The target is an ATP-grasp domain-containing protein from Mesorhizobium, possibly a single domain of it: MRAGLDVADLDVYVESLGNFRSGEEYSIQSLLPRLEQAGMTVRVLDRPAREHLAPAALLHVDLTDVPRLYHDIARRYARTINGHALSIHRQLYSSLRIRAGDGHSGPVIVKTVLNSRGRPELRWRQYRNGWTRAMHFVRKTADPGYKERLCPRYRVYDTLAQVPPEAWGDERLMVEKFAFDSLDLPIVKHRYMFLLGAEVNMRQTYNDVLCKGSEIISNEVGGAVPPEVRAVRERLRLDFGAIDYFIVDGKGIVVDANKTVGSNPEWLKKNRFRQEFNDRMVEALIEFVRG

The starting design is a 78-residue minibinder: MATARERAYDRIEELMDEINEIALWAGAYDPDNFPPNLEDEEDRREAKELFERILELIKDNLSYRLFEFFKERYEEAF

Computed backbone of the complex, before any changes:
Amino acid sequence: MRAGLDVADLDVYVESLGNFRSGEEYSIQSLLPRLEQAGMTVRVLDRPAREHLAPAALLHVDLTDVPRLYHDIARRYARTINGHALSIHRQLYSSLRIRAGDGHSGPVIVKTVLNSRGRPELRWRQYRNGWTRAMHFVRKTADPGYKERLCPRYRVYDTLAQVPPEAWGDERLMVEKFAFDSLDLPIVKHRYMFLLGAEVNMRQTYNDVLCKGSEIISNEVGGAVPPEVRAVRERLRLDFGAIDYFIVDGKGIVVDANKTVGSNPEWLKKNRFRQEFNDRMVEALIEFVRG
Amino acid sequence: MATARERAYDRIEELMDEINEIALWAGAYDPDNFPPNLEDEEDRREAKELFERILELIKDNLSYRLFEFFKERYEEAF
């Protein structure tokens, strides 16, 4: 502890300390202790720092649309990680959106516009404060369908005509062309992960059209990151995150974006390239903090 | 499809977020207490107006019991 001053080398802002400490496992949680081992002080906050701002901030706000509070917080810092990454709403990057009446003849998928089906937003209602949590409880009790409507499951349809009419009018949903002409398995999805200059591109094979983690067959180092994928990273202003994409006719087609990357400790132990990537992330972060 | 009740709940949460943002910048935020105890006159006026909109939404769309609960907190704070 620094004598008489509560000054950190890095301020990390999260949407909820409760969730960060006891809820989800995030990749960043394996990085922060390593910064401290290197002699740096890290402060994790879910509200504006009152005095003695760190020289740098990292926004780790697990909400698709970052609340204005965090925009205002980021502007107080000269150097930030994800300080300008204000939304990963699907409308900002999807090139696959279709509308009722379009002539598309292949499969379609109905997804949420919010990342992770909106589960972080629902969870945040439980962690924000006592009154918001009480309101959430009242809503859940008064409406048995409340949670399912807020966190719809993804649905795949063989044809556009099979999409239920109500999906077209629901602002929480987006109808997309399925990236491939069929629902044949296996499916190869790529994951581009990064923190500043540290990058890894992975090629993941799934026995599932939704690419659920429980259905992964293999995970290996992939080739070069397509320029279309790098363009989405730039458009979203992401310094730290992950982008999922398919290769279709030689082009990268982005299907998901994340700025609060989850952790899989078992994969980390098994995969040498993930350990090497984690080492590069720590190095990049130390260099960033030291300026 | 969102019902009138669901829309009211969502709008109330937005208004509560606006009030809590005022408190966060003022150093008066308490996660276990709503509405916040604000000392600045302009902050109090703004928060009061936002809370009155919350009360209207509760009164118009939700239970009287919930309305009484929030009204009591309003009267204590403003």
């Amino acid at each position: 502890m620094r004598a008489g001053l509560d000054v950190a080398d890095l301020d990390v802002y999260v949407e909820s300390l409760g969730n960060f400490r006891s809820g989800e496992e995030y990749s960043i949680q394996s990085l922060l202790p390593r910064l401290e081992q290197a002699g740096m002080t890290v402060r994790v906050l879910d509200r504006p720092a009152r005095e003695h701002l760190a020289p740098a901030a990292l926004l780790h706000v697990d909400l698709t649309d970052v609340p204005r509070l965090y925009h205002d917080i980021a502007r107080r810092y000269a150097r930030t990680i994800n300080g300008h990454a204000l939304s990963i709403h699907r409308q900002l990057y999807s090139s696959l959106r279709i509308r009722a009446g379009d002539g598309h003849s292949g499969p379609v998928i109905v997804k949420t516009v919010l990342n992770s089906r909106g589960r972080p937003e629902l969870r945040w209602r439980q962690y924000r404060n006592g009154w918001t949590r009480a309101m959430h409880f009242v809503r859940k009790t008064a409406d048995p369908g409340y949670k399912e409507r807020l966190c719809p499951r993804y649905r795949v349809y063989d044809t556009l005509a099979q999409v239920p009419p109500e999906a077209w009018g629901d602002e929480r949903l987006m109808v997309e062309k399925f990236a491939f002409d069929s629902l044949d398995l296996p499916i190869v999805k790529h994951r581009y992960m990064f923190l500043l200059g540290a990058e890894v591109n992975m090629r993941q094979t799934y026995n599932d059209v939704l690419c659920k983690g429980s259905e992964i067959i293999s995970n290996e180092v992939g080739g070069a990151v397509p320029p279309e994928v790098r363009a989405v990273r730039e458009r979203l202003r992401l310094d730290f995150g992950a982008i999922d994409y398919f290769i279709v006719d030689g082009k990268g087609i982005v299907v998901d974006a994340n700025k609060t990357v989850g952790s899989n400790p078992e994969w980390l132990k098994k995969n040498r390239f993930r350990q090497e990537f984690n080492d590069r992330m720590v190095e990049a972060l130390i260099e960033f903090v030291r300026g | 499809m969102a019902t009138a009740r669901e829309r009211a709940y969502d709008r109330i949460e937005e208004l509560m977020d606006e009030i809590n943002e005022i408190a966060l910048w003022a150093g008066a935020y308490d996660p276990d207490n709503f509405p916040p105890n604000l000392e600045d006159e302009e902050d109090r006026r703004e928060a009061k107006e936002l809370f009155e909109r919350i009360l209207e939404l509760i009164k118009d769309n939700l239970s009287y019991r919930l309305f009484e609960f929030f009204k009591e907190r309003y009267e204590e704070a403003f």

The site is largely helical and rich in arginine. Target R125, R128, R139 and R149 pair with acidic residues along the binder's first helix, while target W131 and M135 offer a hydrophobic surface. Another patch, around target P48 and L69, receives binder L24 and W25. Every structure and binding outcome here comes from a computer prediction, not a measurement.

## Variant 1: position 18

Problem: Binder E18, in the first helix, has no lasting contact with the target. Is E to R at position 18 a gain, a loss or neutral for binding?

Solution: Neutral, by prediction, so the starting design remains the current lead. The variant's pose is too uncertain to interpret.

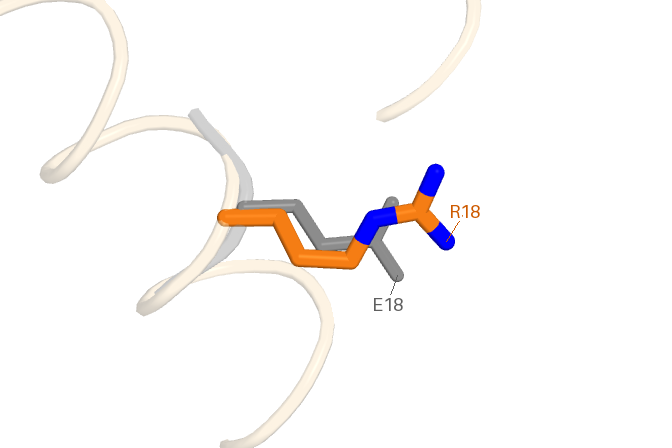
E to R at position 18, with the old side chain gray and the new one orange; target residues, blue in close-ups, are too distant to appear here. Only one of the repeated predictions is pictured each time, with dashes for its possible hydrogen bonds; only those that persist from model to model count as bonds in the text.

## Variant 2: position 31

Problem: Binder P31, in a loop, rests against target N129 and shares a backbone hydrogen bond with G130. Does P to Q at position 31 improve recognition of the target?

Solution: No, predicted recognition is about the same, and the change is dropped. Without a reliable pose, the glutamine's contacts are unknown.

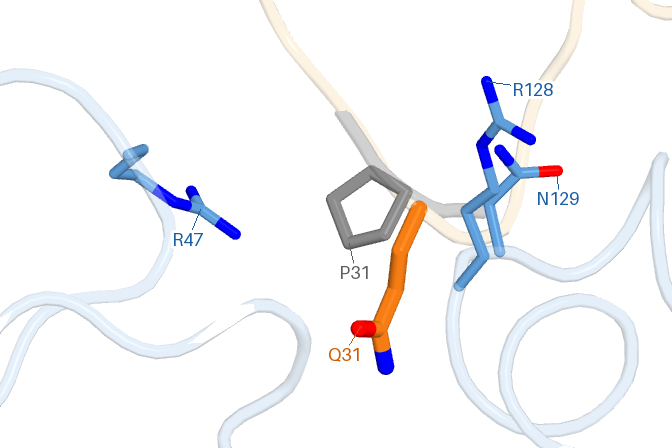
P to Q at position 31, beside target R47, R128 and N129.

## Variant 3: positions 3, 61 and 73

Problem: This variant combines T to S at position 3, N to H at position 61 and R to K at position 73. None of the old residues steadily touches the target. Would you expect a destabilised complex?

Solution: No, modelled stability stays about level, and the current lead stands. The new residues also stay off the target, which probably explains the indifference.

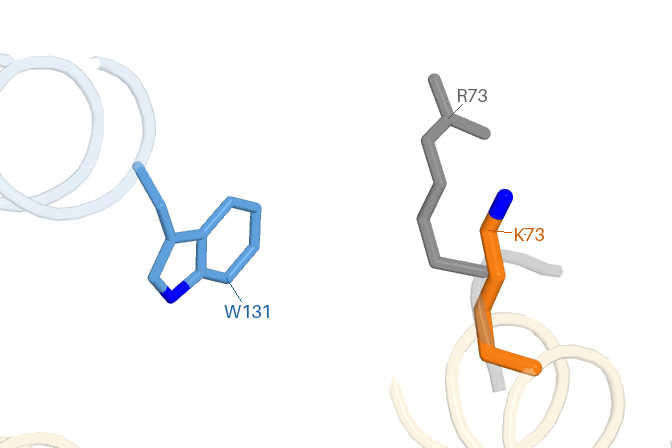
R to K at position 73, with target W131.

## Variant 4: position 35

Problem: Binder P35 is a loop residue with no consistent target partner. In which direction does P to L at position 35 push binding?

Solution: Upward, in the prediction, and this becomes the current lead. L35 packs against target W131, and burying more of that indole ring plausibly helps. Binder D17 also gains a salt bridge to target R125, though some hydrogen bonds disappear elsewhere.

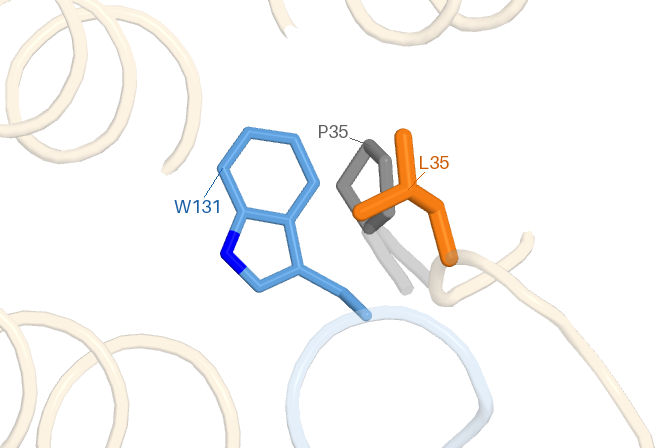
P to L at position 35, by target W131, with the old binder laid onto the new pose.

## Variant 5: position 27

Problem: Binder G27, in the loop, only grazes target R50. Does G to W at position 27 belong under stronger binder, weaker binder or no change?

Solution: A much weaker binder is predicted, so glycine stays. No dependable pose emerges, but the loop may need glycine's flexibility or lack room for tryptophan.

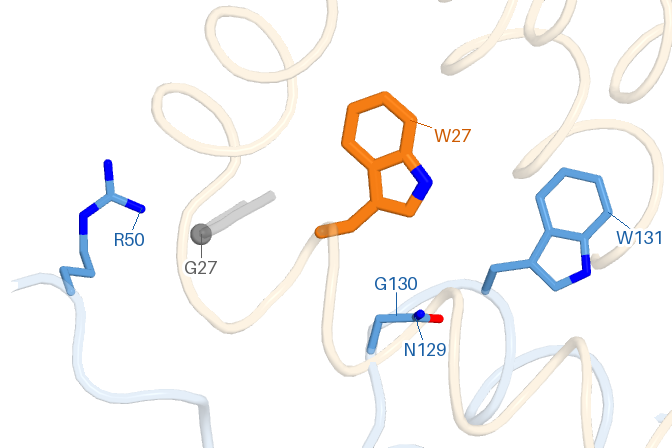
G to W at position 27, laid onto the earlier design's pose, with target R50, N129, G130 and W131.

## Variant 6: position 32

Problem: Binder D32, also in the loop, brushes target R133. Label D to P at position 32 as gain, loss or neutral.

Solution: A large predicted loss, and the change is discarded. The pose is unreliable; proline may distort the loop by restricting its backbone and removing an amide hydrogen.

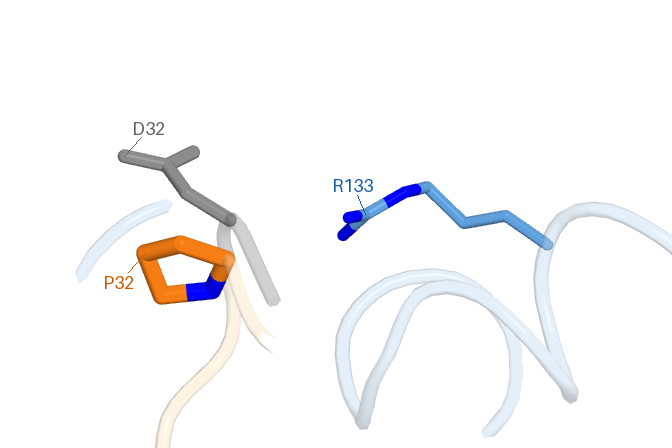
D to P at position 32, near target R133.

## Variant 7: position 51

Problem: Binder F51, in the second helix, lies against target W131. Does F to R at position 51 give better recognition?

Solution: No, computed recognition worsens sharply, and F51 stays. The variant cannot be placed with confidence, but a charge probably fits poorly among the hydrophobic side chains around target W131.

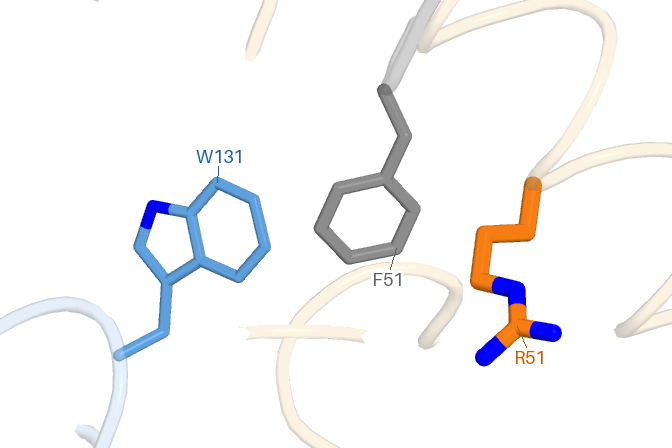
F to R at position 51, laid onto the earlier design's pose, with target W131.

## Variant 8: position 18

Problem: In the current lead, which carries L35, binder E18 still lacks a steady target contact. Would E to R at position 18 destabilise this complex?

Solution: No, the complex is predicted to be stabilised, and R18 joins the current lead. It has no steady partner either, while neighbouring D17 gains packing against target R125 and loses its salt bridge to R128. The contacts do not explain why a previously neutral change now helps.

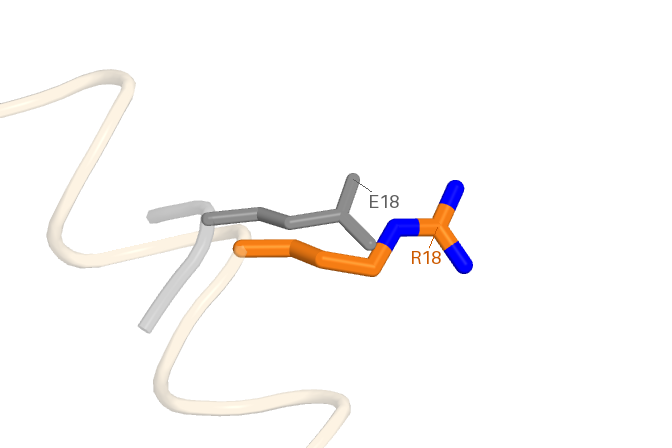
E to R at position 18, with no target residue near enough to draw.

## Variant 9: positions 16, 20 and 34

Problem: In the first helix, binder M16 touches target W131 and T132, and binder N20 leans on target R128 and hydrogen-bonds to N129. In the loop, binder F34 packs against target G130, W131 and A134, with backbone hydrogen bonds to G130 and W131. Which way do M to L at position 16, N to R at position 20 and F to D at position 34 together push binding?

Solution: Downward, as modelled, and none is kept. The pose shifts: binder L16 retains target W131, binder R20 contacts target R128, and binder D34 loses hold altogether. Lost aromatic packing may contribute, but the changes are not separated here.

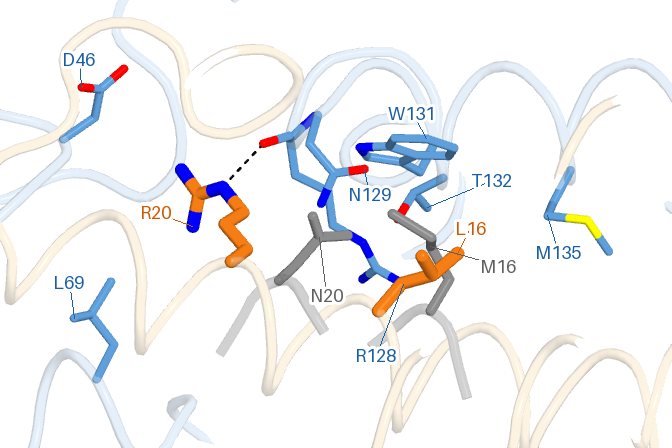
N to R at position 20 and M to L at position 16, with target residues including R128, N129, W131 and T132.

## Variant 10: position 20

Problem: Binder N20 contacts target R128 and N129. Sort N to R at position 20, on its own, into stronger binder, weaker binder or no change.

Solution: Weaker, by prediction, so N20 stays. The arginine hydrogen-bonds to the backbone of target R128, but the pose shifts and salt bridges to target R139 and R149 are lost. A long, positive side chain seems ill suited to this arginine-rich spot.

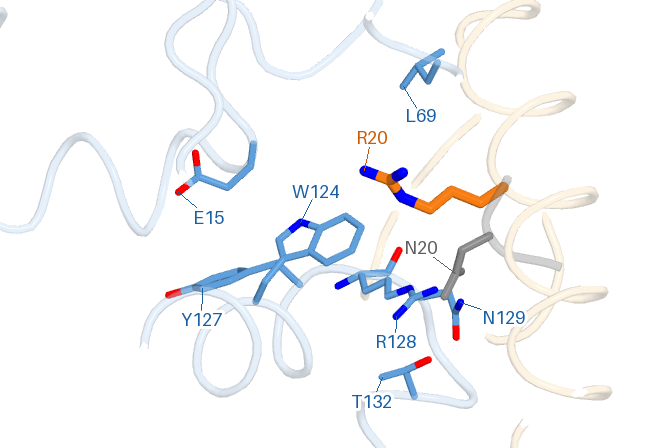
N to R at position 20, with target residues including W124, Y127, R128 and N129.

## Variant 11: position 32

Problem: Binder D32 makes only glancing contact with target R133. Is D to E at position 32 a gain, a loss or neutral?

Solution: A computed loss, leaving the current lead unchanged. Glutamate likewise just skims target R133. Contacts shuffle around binder M16 and D17 without clearly explaining the result.

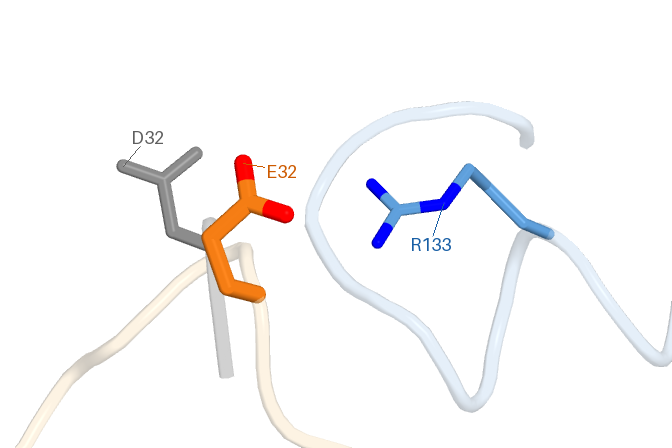
D to E at position 32, near target R133.

## Variant 12: positions 17, 32 and 73

Problem: Binder D17, in the first helix, packs and forms a salt bridge with target R125. Binder D32 grazes target R133, and binder R73, in the third helix, has no steady partner. Do D to E at position 17, D to E at position 32 and R to Q at position 73 improve recognition?

Solution: Yes, predicted recognition improves, and all three enter the current lead. E17 packs against target W124 and pairs with R128, while binder E32 and Q73 make no lasting contact. Binder I19 and N20 also engage target W131. Glutamate's longer reach at position 17 is a tempting explanation, but that change is never isolated, and E32 alone was unfavourable.

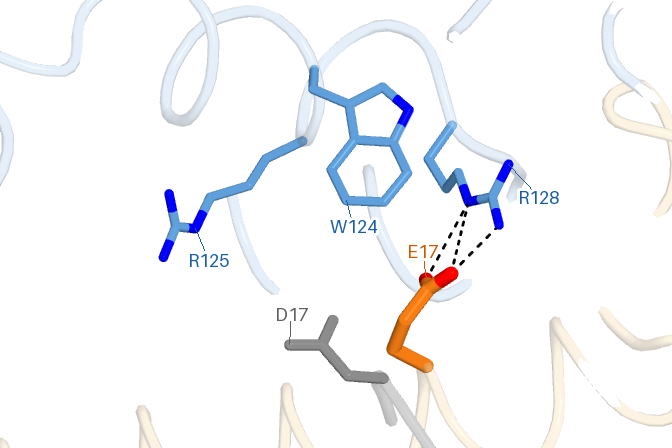
D to E at position 17, with target W124, R125 and R128.

## Variant 13: position 64

Problem: Binder Y64, in the third helix, has no regular contact with the target. Would you expect Y to P at position 64 to destabilise the complex?

Solution: Yes, the modelled complex is strongly destabilised, and Y64 stays. Proline makes no steady contact either, so the damage is probably indirect, perhaps through a disturbed helix.

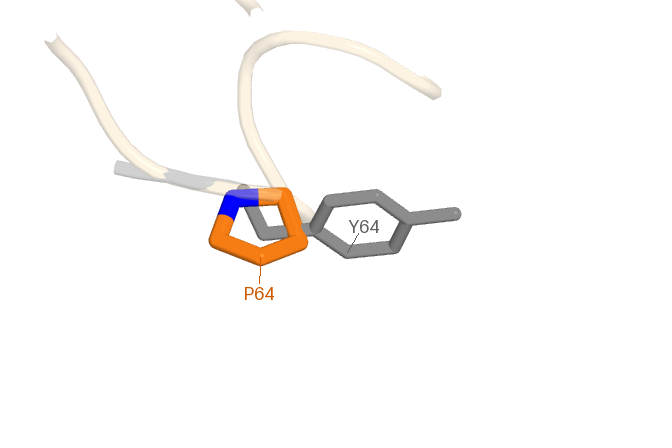
Y to P at position 64, with no target residue close enough to show.

## Variant 14: position 6

Problem: Binder E6, early in the first helix, forms a salt bridge with target R149 but sits near the like-charged D143. In which direction does E to D at position 6 move binding?

Solution: Upward, by prediction, and this becomes the current lead. D6 keeps both neighbours and adds a salt bridge and a backbone hydrogen bond with target R139. The shorter acid appears to fit these arginines better, and binder I12 now reaches target M135.

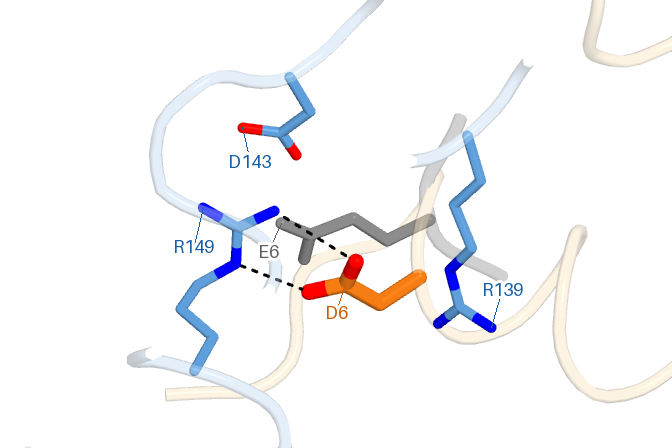
E to D at position 6, with target R139, D143 and R149.

## Variant 15: position 60

Problem: Binder D60, in the second helix, has no stable target contact. Where does D to N at position 60 fall: stronger binder, weaker binder or no change?

Solution: Far weaker, as computed, so D60 stays. Asparagine also stays off the target, yet binder D6 and D10 lose contacts with target R139. Nothing at position 60 itself explains so large an effect.

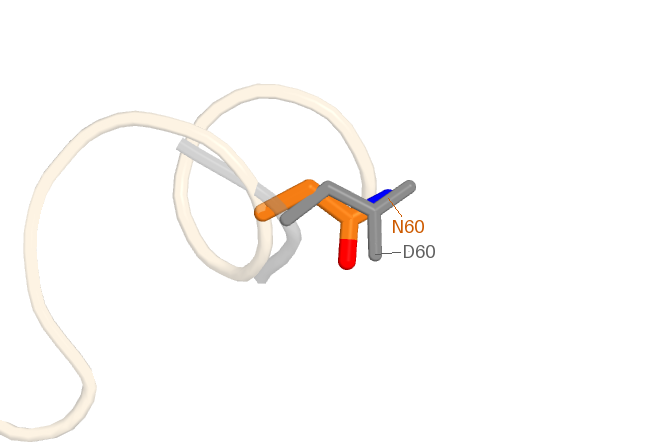
D to N at position 60, with no target residue within drawing range.

## Variant 16: positions 13, 20 and 66

Problem: Binder E13, in the first helix, forms salt bridges with target R125 and R139. Binder N20 now hydrogen-bonds to target N129, W131 and T132, and binder L66, in the third helix, touches target V138. Label the combination of E to D at position 13, N to R at position 20 and L to T at position 66 as gain, loss or neutral.

Solution: A large predicted loss, and none is kept. D13 still touches target R125 but pairs with R128 instead, and binder T66 retains target V138. Binder R20 gives up the hydrogen bonds and brings its charge against target R128, a plausible cost, though the other changes may contribute.

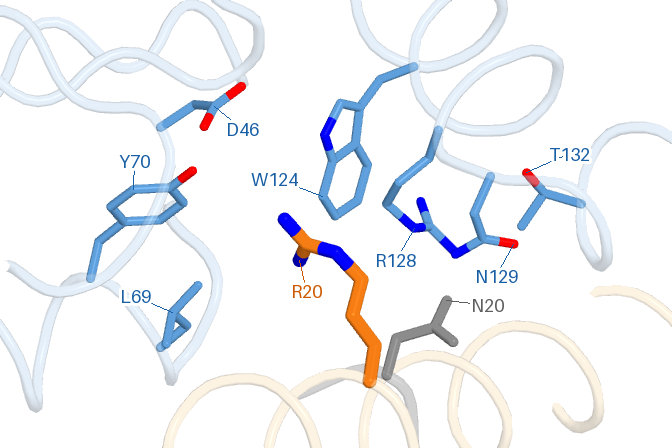
N to R at position 20, with target residues including W124, R128, N129 and T132.

## Variant 17: position 20

Problem: With binder N20 hydrogen-bonded to target N129, W131 and T132, does N to R at position 20 alone improve recognition?

Solution: No, predicted recognition is far worse, and the current lead stands. Arginine merely rests against target R128. Losing asparagine's hydrogen-bond network is the likely cost.

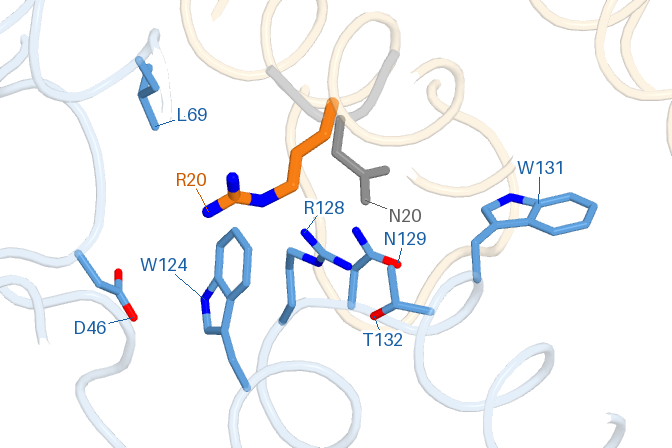
N to R at position 20, with target residues including R128, N129, W131 and T132.

## What this target wants

The best design is variant 14, predicted to bind far better than the start, with a confidently modelled interface. It carries D6, E17, R18, E32, L35 and Q73.

Its sequence is: MATARDRAYDRIEELMERINEIALWAGAYDPENFLPNLEDEEDRREAKELFERILELIKDNLSYRLFEFFKEQYEEAF

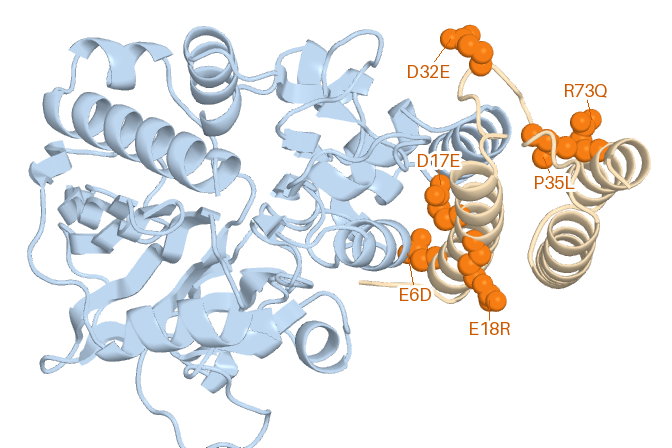
The whole final complex, with the target pale blue, the binder pale orange and side chains that differ from the start as orange spheres.

The predictions favour acids along the binder's first helix, with D6, D10, E13 and E17 facing the target's arginines. Length appears to matter as well as charge, since aspartate beats glutamate at position 6.

They also favour a hydrophobic enclosure for target W131, built from binder M16, I19, F34, L35, F51, I54 and F70, with a compact hydrogen-bonding asparagine at position 20. Binder Y9, I12 and I58 cover target M135, while binder L24 and W25 hold the patch around target L69, although these positions are never varied.

They argue against arginine at binder positions 20 and 51, tryptophan at 27, proline at 32 and 64, and asparagine at 60. Positions 60 and 64 are a reminder that a residue can matter to predicted binding without steadily touching the target.